# Shaping a Helical Minibinder Against an HxlR-Type Protein

The starting design is a 92-residue minibinder, modelled with three helices against an HTH hxlR-type domain-containing protein from Pseudonocardiaceae.

Target: MADWDMPYRQQVRDTLAVLNGDWTVAVLAALAPGERRFGELRAEVNEVEERIGWASHTRPLSEKVLTTTLQRLHDEGLVERRAEGDRFGAVWYRLTPAGRSLLRALRSLVDWAREYRAPPP

Starting design: SEEEKKKFRKEFAKQKAFIEKEAKKFSPRNQKEINYLLEGLSNLVEDLLDRDDLSDEELKRVIKFLRNLMQFVMFIVVAFEKEQKKEEEESN

Backbone model:
Amino acid sequence: MADWDMPYRQQVRDTLAVLNGDWTVAVLAALAPGERRFGELRAEVNEVEERIGWASHTRPLSEKVLTTTLQRLHDEGLVERRAEGDRFGAVWYRLTPAGRSLLRALRSLVDWAREYRAPPP
Amino acid sequence: SEEEKKKFRKEFAKQKAFIEKEAKKFSPRNQKEINYLLEGLSNLVEDLLDRDDLSDEELKRVIKFLRNLMQFVMFIVVAFEKEQKKEEEESN
């Protein structure tokens, strides 16, 4: 019989796994200003990554990886997809309220770390 | 391993310095905000990497999480750049 806190532990592990996806935070953050089309989103993430001079990824964000990342974030309820029309309409991606809340939580974590360890003003 | 920690700390210091330099062009308020975020992230780096009881897998996850937080800060820098550019266009 499952432990009564088993679902909570699983939810925590699942959430941390999503946050630690290679491109998850970058994709969520790139959507914070508003909805974007697929190409704009990919370009924004790659531009930011290149500017910081960081090789945390050995290659730029590919279309295949972005597609997979967006599907995962949608399945987690963090990103939604909005299509215009049937076949040739624009497709937009945007944060859900849960996605925005997660970014606020990340900001709060960093703020907490500064405040907890900061010297007095 | 200690080698991985040293490599990451060096990369982190380089990225922090880059962001500090980029932030100097912002308003005093926005520059202060970026510096506060970098202080918080620095505190997390020290707290999480000063541990000597992490397995190799745990250390890799911690480093990856810290890299993700640096990406988050960089996106805030980009947002401030766009805000400043828009203000300059409105002033002209």

Binder helix 1 rests against target R51, I52 and W54, and helix 2 follows the target from R107 to R117. Helix 3 runs through the middle, placing its F72 on target L103 and L106, and its F75 among target A26, A29, A30, V45 and V48.

Every structure here is computed, as is every verdict on binding; nothing is measured. Each mutant is built on, and compared with, the best design so far, called the working design. Mutations always refer to the binder.

## Helix 3 and its neighbours

Suppose we swap in M70E, I76V and E81M. Would that be an upgrade for binding?

Result: No, a predicted downgrade. Binder M70 lies against target I52, while glutamate there finds no steady partner. M81 still touches target R51 but cannot form a salt bridge, and binder E22 loses its bridge to R51 too. Position 76 has no steady contact either way. The lost packing and charge pairing probably share the blame.

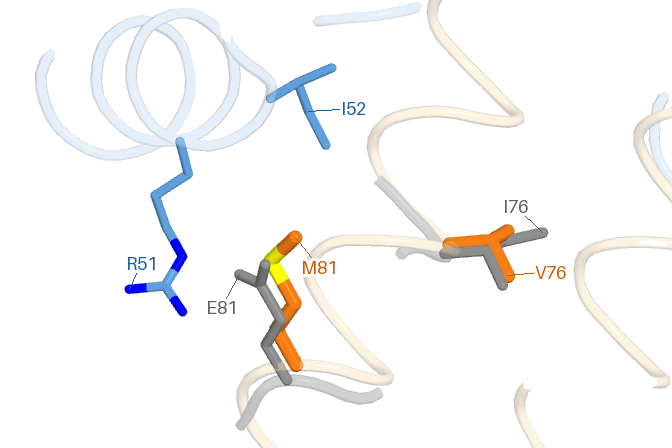
E81M and I76V near target R51 and I52, with the old binder laid onto the new pose: old side chains gray, new ones orange, target residues blue. Throughout, dashed lines are the polar contacts of just the one model drawn; some don't hold up in repeat predictions, and the text doesn't count them.

If the mutant with E11P, I19M and F75L were made, would it lose grip on the target?

Result: Yes, its predicted grip loosens sharply, and no reliable pose emerges. Binder E11 has no steady contact to lose, but proline tends to break helices. The other mutations alter binder I19, on target I52, and remove the ring of binder F75. Their effects cannot be separated.

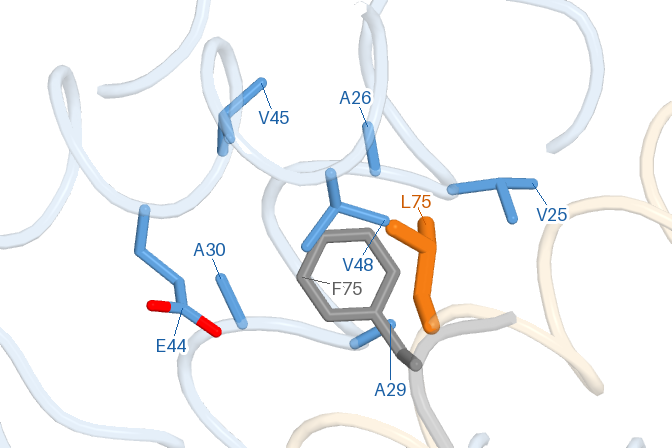
F75L beside target A26, A29, A30, V45 and V48.

What do G40A, N68Q and E81R do to binding?

Result: They greatly weaken predicted binding, leaving the placement uncertain. Binder G40 grazes target V110, A113 and R114, so there may be little room for more. Glutamine lengthens binder N68, which hydrogen bonds to the backbone of target L19. Arginine at 81 would face target R51 with the same charge. Any of these could contribute.

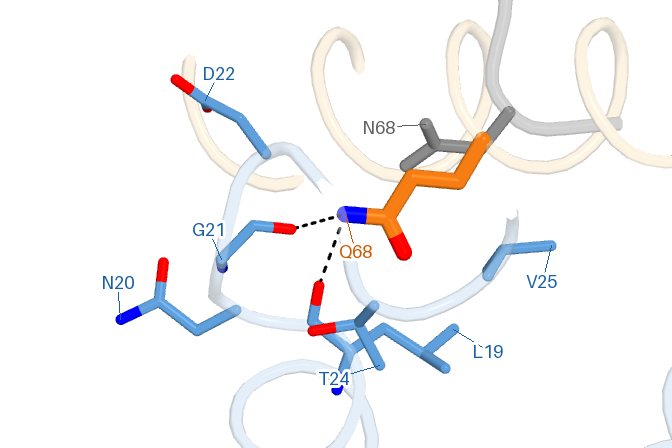
N68Q beside target L19, N20, G21 and V25.

Does K82E improve binding, or is it a liability?

Result: It is a predicted liability. Binder K82 forms a salt bridge with target E44 while lying near the positive target R36. Glutamate might seem to suit R36, yet it settles on no partner. With only one mutation, we can infer that pairing with E44 is worth more than relieving that repulsion.

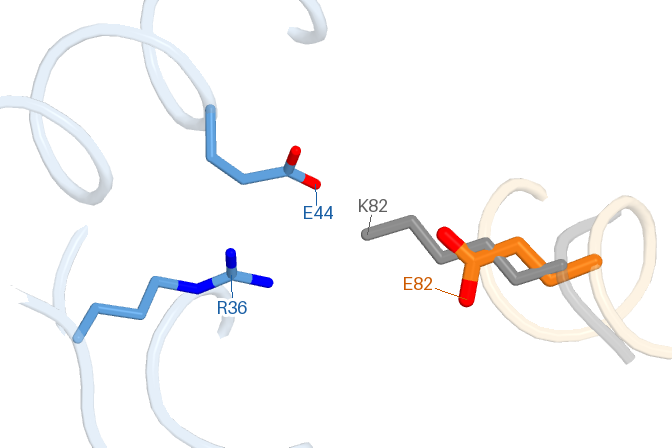
K82E beside target R36 and E44.

Would D47S, F65L and F75H hurt how this binder sticks?

Result: Yes, they are predicted to hurt. Serine at 47 gives up the salt bridge to target R117, and leucine at 65 no longer reaches target L109. Histidine at 75 keeps target A29, A30 and V48 but leaves A26 and V45. Contact thins at each site, so no single culprit stands out.

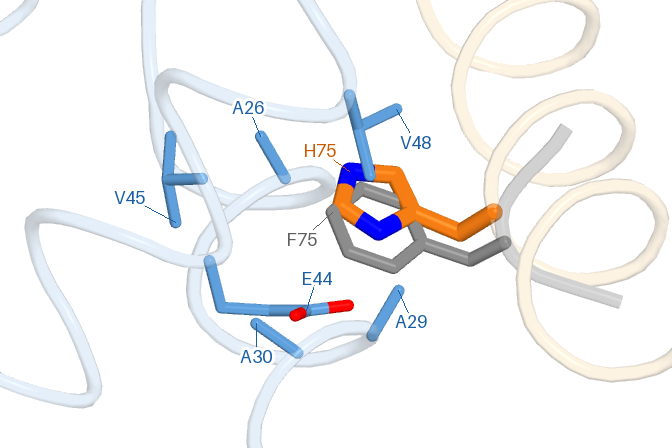
F75H beside target A26, A29, A30, V45 and V48.

## Helix 2 and the first turns of helix 3

Should the mutant with Y36W, G40L and N43I bind worse than the working design?

Result: Yes, far worse by prediction, with no dependable pose. Binder Y36 rests on target R114, and binder N43 hydrogen bonds to the backbone of target A113, which an isoleucine side chain cannot do. Between them, leucine replaces a glycine already brushing the target. Crowding is a plausible explanation.

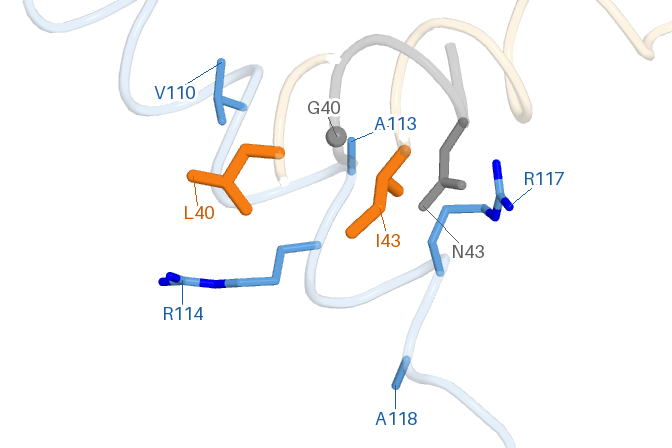
N43I and G40L beside target V110, A113, R114 and R117.

Suppose we try L41I, F65I and R67N. Would that be an upgrade?

Result: No, a large predicted downgrade, and the complex cannot be modelled with confidence. Binder L41 only skims target V110, but binder F65 covers target L109 and binder R67 lies on target W54. Shorter side chains may miss those surfaces, and isoleucine and asparagine are less favorable in helices than leucine and arginine.

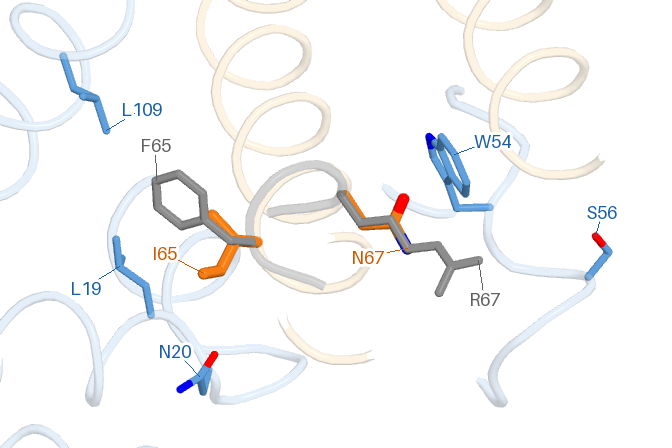
F65I and R67N near target L19, W54, S56 and L109.

With N43F, R61F and F75H, would the binder lose its grip?

Result: Yes, its grip is expected to loosen. Binder F43 spreads over target R114, R117, A118 and P119, binder F61 reaches target L16, A17 and N20, and binder H75 again covers less than phenylalanine. The hydrogen bond from position 43 to target A113 disappears. Extra aromatic contact evidently does not guarantee a better design.

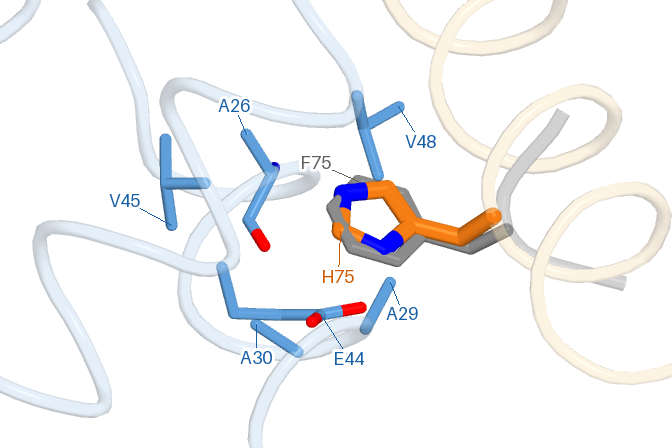
F75H among target A26, A29, A30, E44, V45 and V48.

## Around the W54 loop and along helix 3

What does Q71T do to binding?

Result: It strengthens predicted binding, and the mutant becomes the working design. Threonine keeps the hydrogen bond that binder Q71 makes to target E49 and adds packing against target A26. Its hydroxyl and methyl groups seem to suit a partly polar, partly nonpolar site. Binder F8 also meets target W54, but that happens in weaker mutants too.

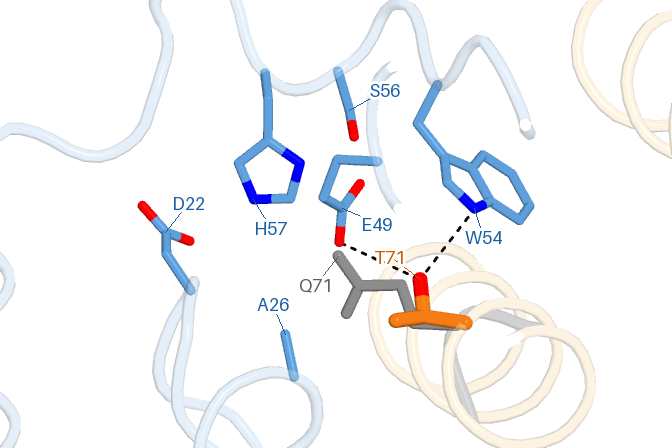
Q71T near target A26, E49 and W54.

Is K82R an improvement or a liability?

Result: Neither; it is predicted to be neutral, so lysine stays. Arginine keeps both the salt bridge to target E44 and the like-charge approach to target R36. Together with K82E, this suggests that positive charge matters here more than exact shape.

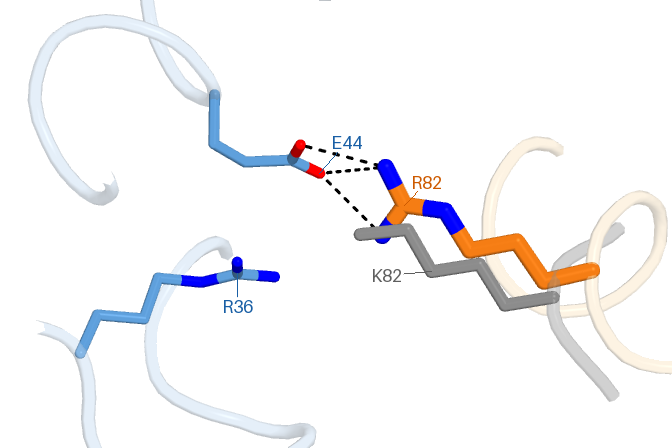
K82R beside target R36 and E44.

Would R67H hurt how the binder sticks?

Result: No, it has no real predicted effect, and arginine is retained. Both residues lie against target W54. Each ends in a flat group that can rest on tryptophan, so a full positive charge appears unnecessary.

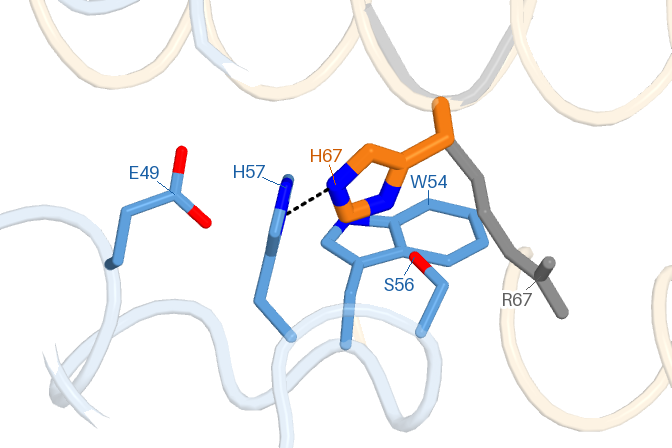
R67H near target E49, W54, S56 and H57.

Should the mutant with Q15A, N68D and F75H bind worse than the working design?

Result: No, it is predicted to bind better, and all three mutations are carried forward. Binder A15 still touches target I52 and W54, though it loses glutamine's hydrogen bond to the I52 backbone. Binder D68 stays on target V25, and binder H75 makes its familiar reduced contact.

The gains appear elsewhere: binder E11 settles onto target W54, and binder K64 hydrogen bonds to the backbone of target L19 and G21. A subtle reseating may be responsible. F75H also occurs in weaker mutants, so we cannot credit it alone.

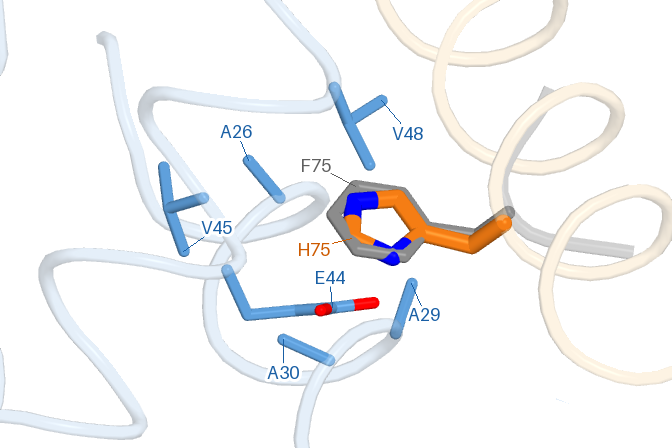
F75H with target A26, A29, A30, V45 and V48 around it.

Suppose we now introduce E11A, R67K and D68E. Is that an upgrade?

Result: No, a steep predicted downgrade. Alanine at 11 loses a hydrogen bond to the backbone of target A55 and hardly reaches target W54. Lysine at 67 stays on W54 but drops the hydrogen bond to target S56. Glutamate at 68 remains on target V25, while binder K64 and T71 lose hydrogen bonds to target L19 and W54, respectively. The polar network seems to unravel.

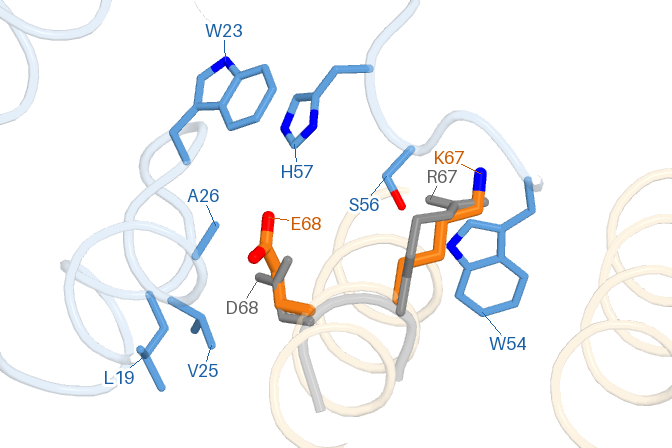
R67K and D68E near target L19, V25, W54 and S56.

## Helix 2 and the target's R107 to P119 stretch

Would E11D, L37H and R67M loosen the binder's grip?

Result: Yes, the modelled grip loosens greatly. The shorter aspartate at 11 misses target A55. Methionine at 67 touches target W54 and H57 but loses the hydrogen bond to target S56. Histidine at 37 leaves target R107 for D111 and R114, putting a polar ring on target V110. Both this mutant and the previous one give up the A55 and S56 bonds, hinting that they matter.

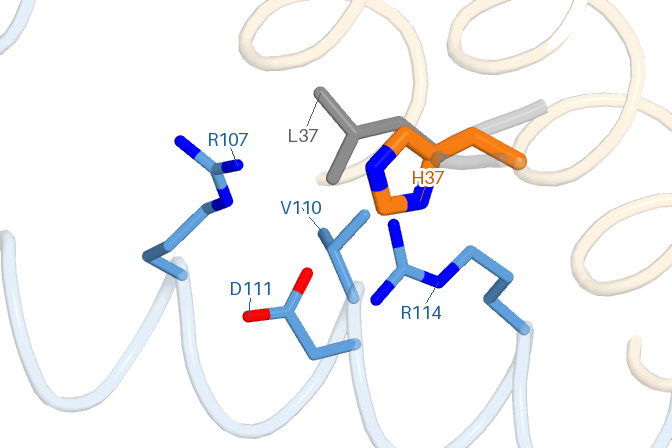
L37H beside target R107, V110, D111 and R114.

What do Y36N, E46R and F80L do to binding?

Result: They strengthen predicted binding, and all three join the working design. Binder E46 has no steady partner, whereas arginine hydrogen bonds to the backbone of target R117 and rests on target P119. Asparagine at 36 preserves contact with target R114, and position 80 makes no lasting contact before or after. Arginine's reach is the likeliest explanation, though it is not tested alone.

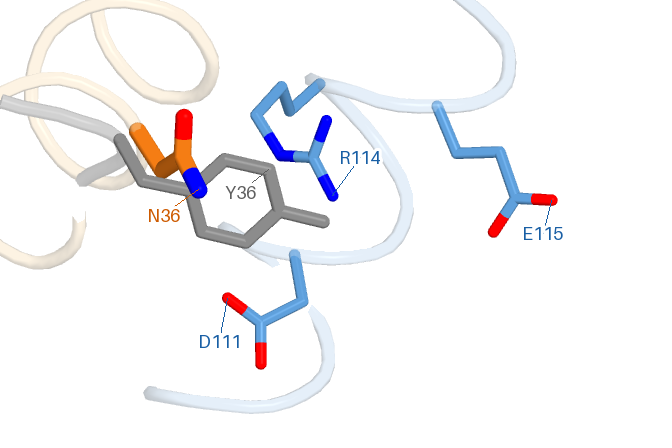
Y36N beside target D111, R114 and E115.

Do N36S, L37R and E81Q improve binding, or are they a liability?

Result: They are a serious predicted liability. Arginine at 37 gains a salt bridge to target D111 but brings positive charge beside target R107, which loses its bridge to binder E33. Serine at 36 scarcely reaches target R114, and glutamine at 81 reduces the salt bridge with target R51 to a hydrogen bond. The new pairing apparently cannot repay these losses.

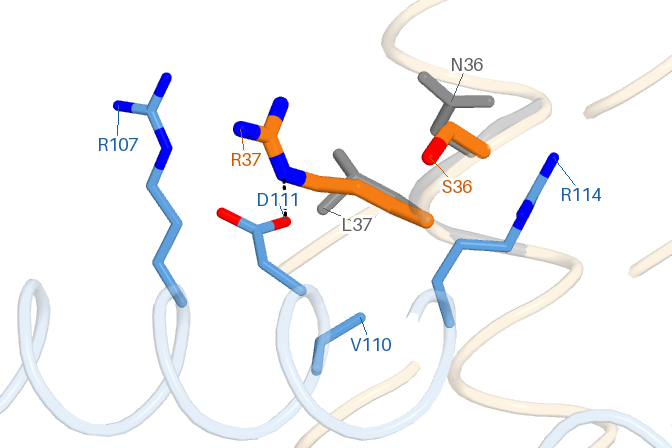
L37R and N36S beside target R107, V110, D111 and R114.

## What this target wants

The best design carries Q15A, Y36N, E46R, N68D, Q71T, F75H and F80L. It is predicted to bind far better than the start, with a confidently modelled interface.

Final design: SEEEKKKFRKEFAKAKAFIEKEAKKFSPRNQKEINNLLEGLSNLVRDLLDRDDLSDEELKRVIKFLRDLMTFVMHIVVALEKEQKKEEEESN

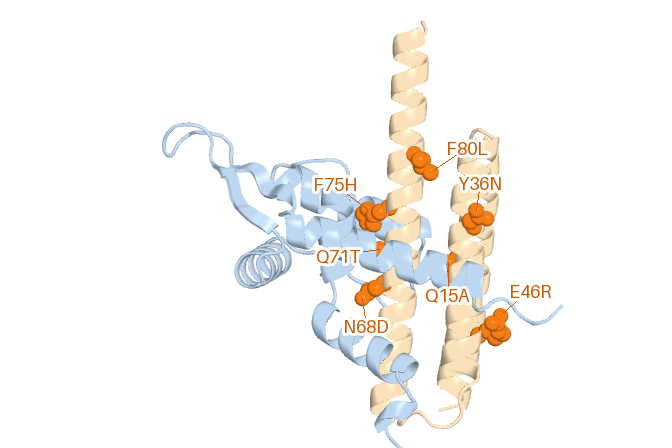
The whole final complex, target pale blue and binder pale orange, with side chains that differ from the start as orange spheres.

The predictions favor a nonpolar core: binder L37, L44, F65, L69 and F72 against the target's L103 to A113 stretch, and binder M70 and M74 against target I52. Binder position 71 has the clearest preference, taking threonine over glutamine beside target A26. Histidine can serve at binder position 75.

Around that core, they favor matched charges: binder E22 and E81 for target R51, E33 for target R107, D47 for target R117, and lysine or arginine at binder position 82 for target E44. Binder E11, N43, R46 and K64 supply hydrogen bonds to the target backbone, while a flat-ended side chain at binder position 67 suits target W54.

On the binder, the predictions disfavor an acid at 82. More tentatively, since these mutations come in groups, they warn against proline in helix 1, enlarging G40, lengthening the side chain at 68, shrinking F65, putting polar residues at 37 or 70, and removing the acid at 81.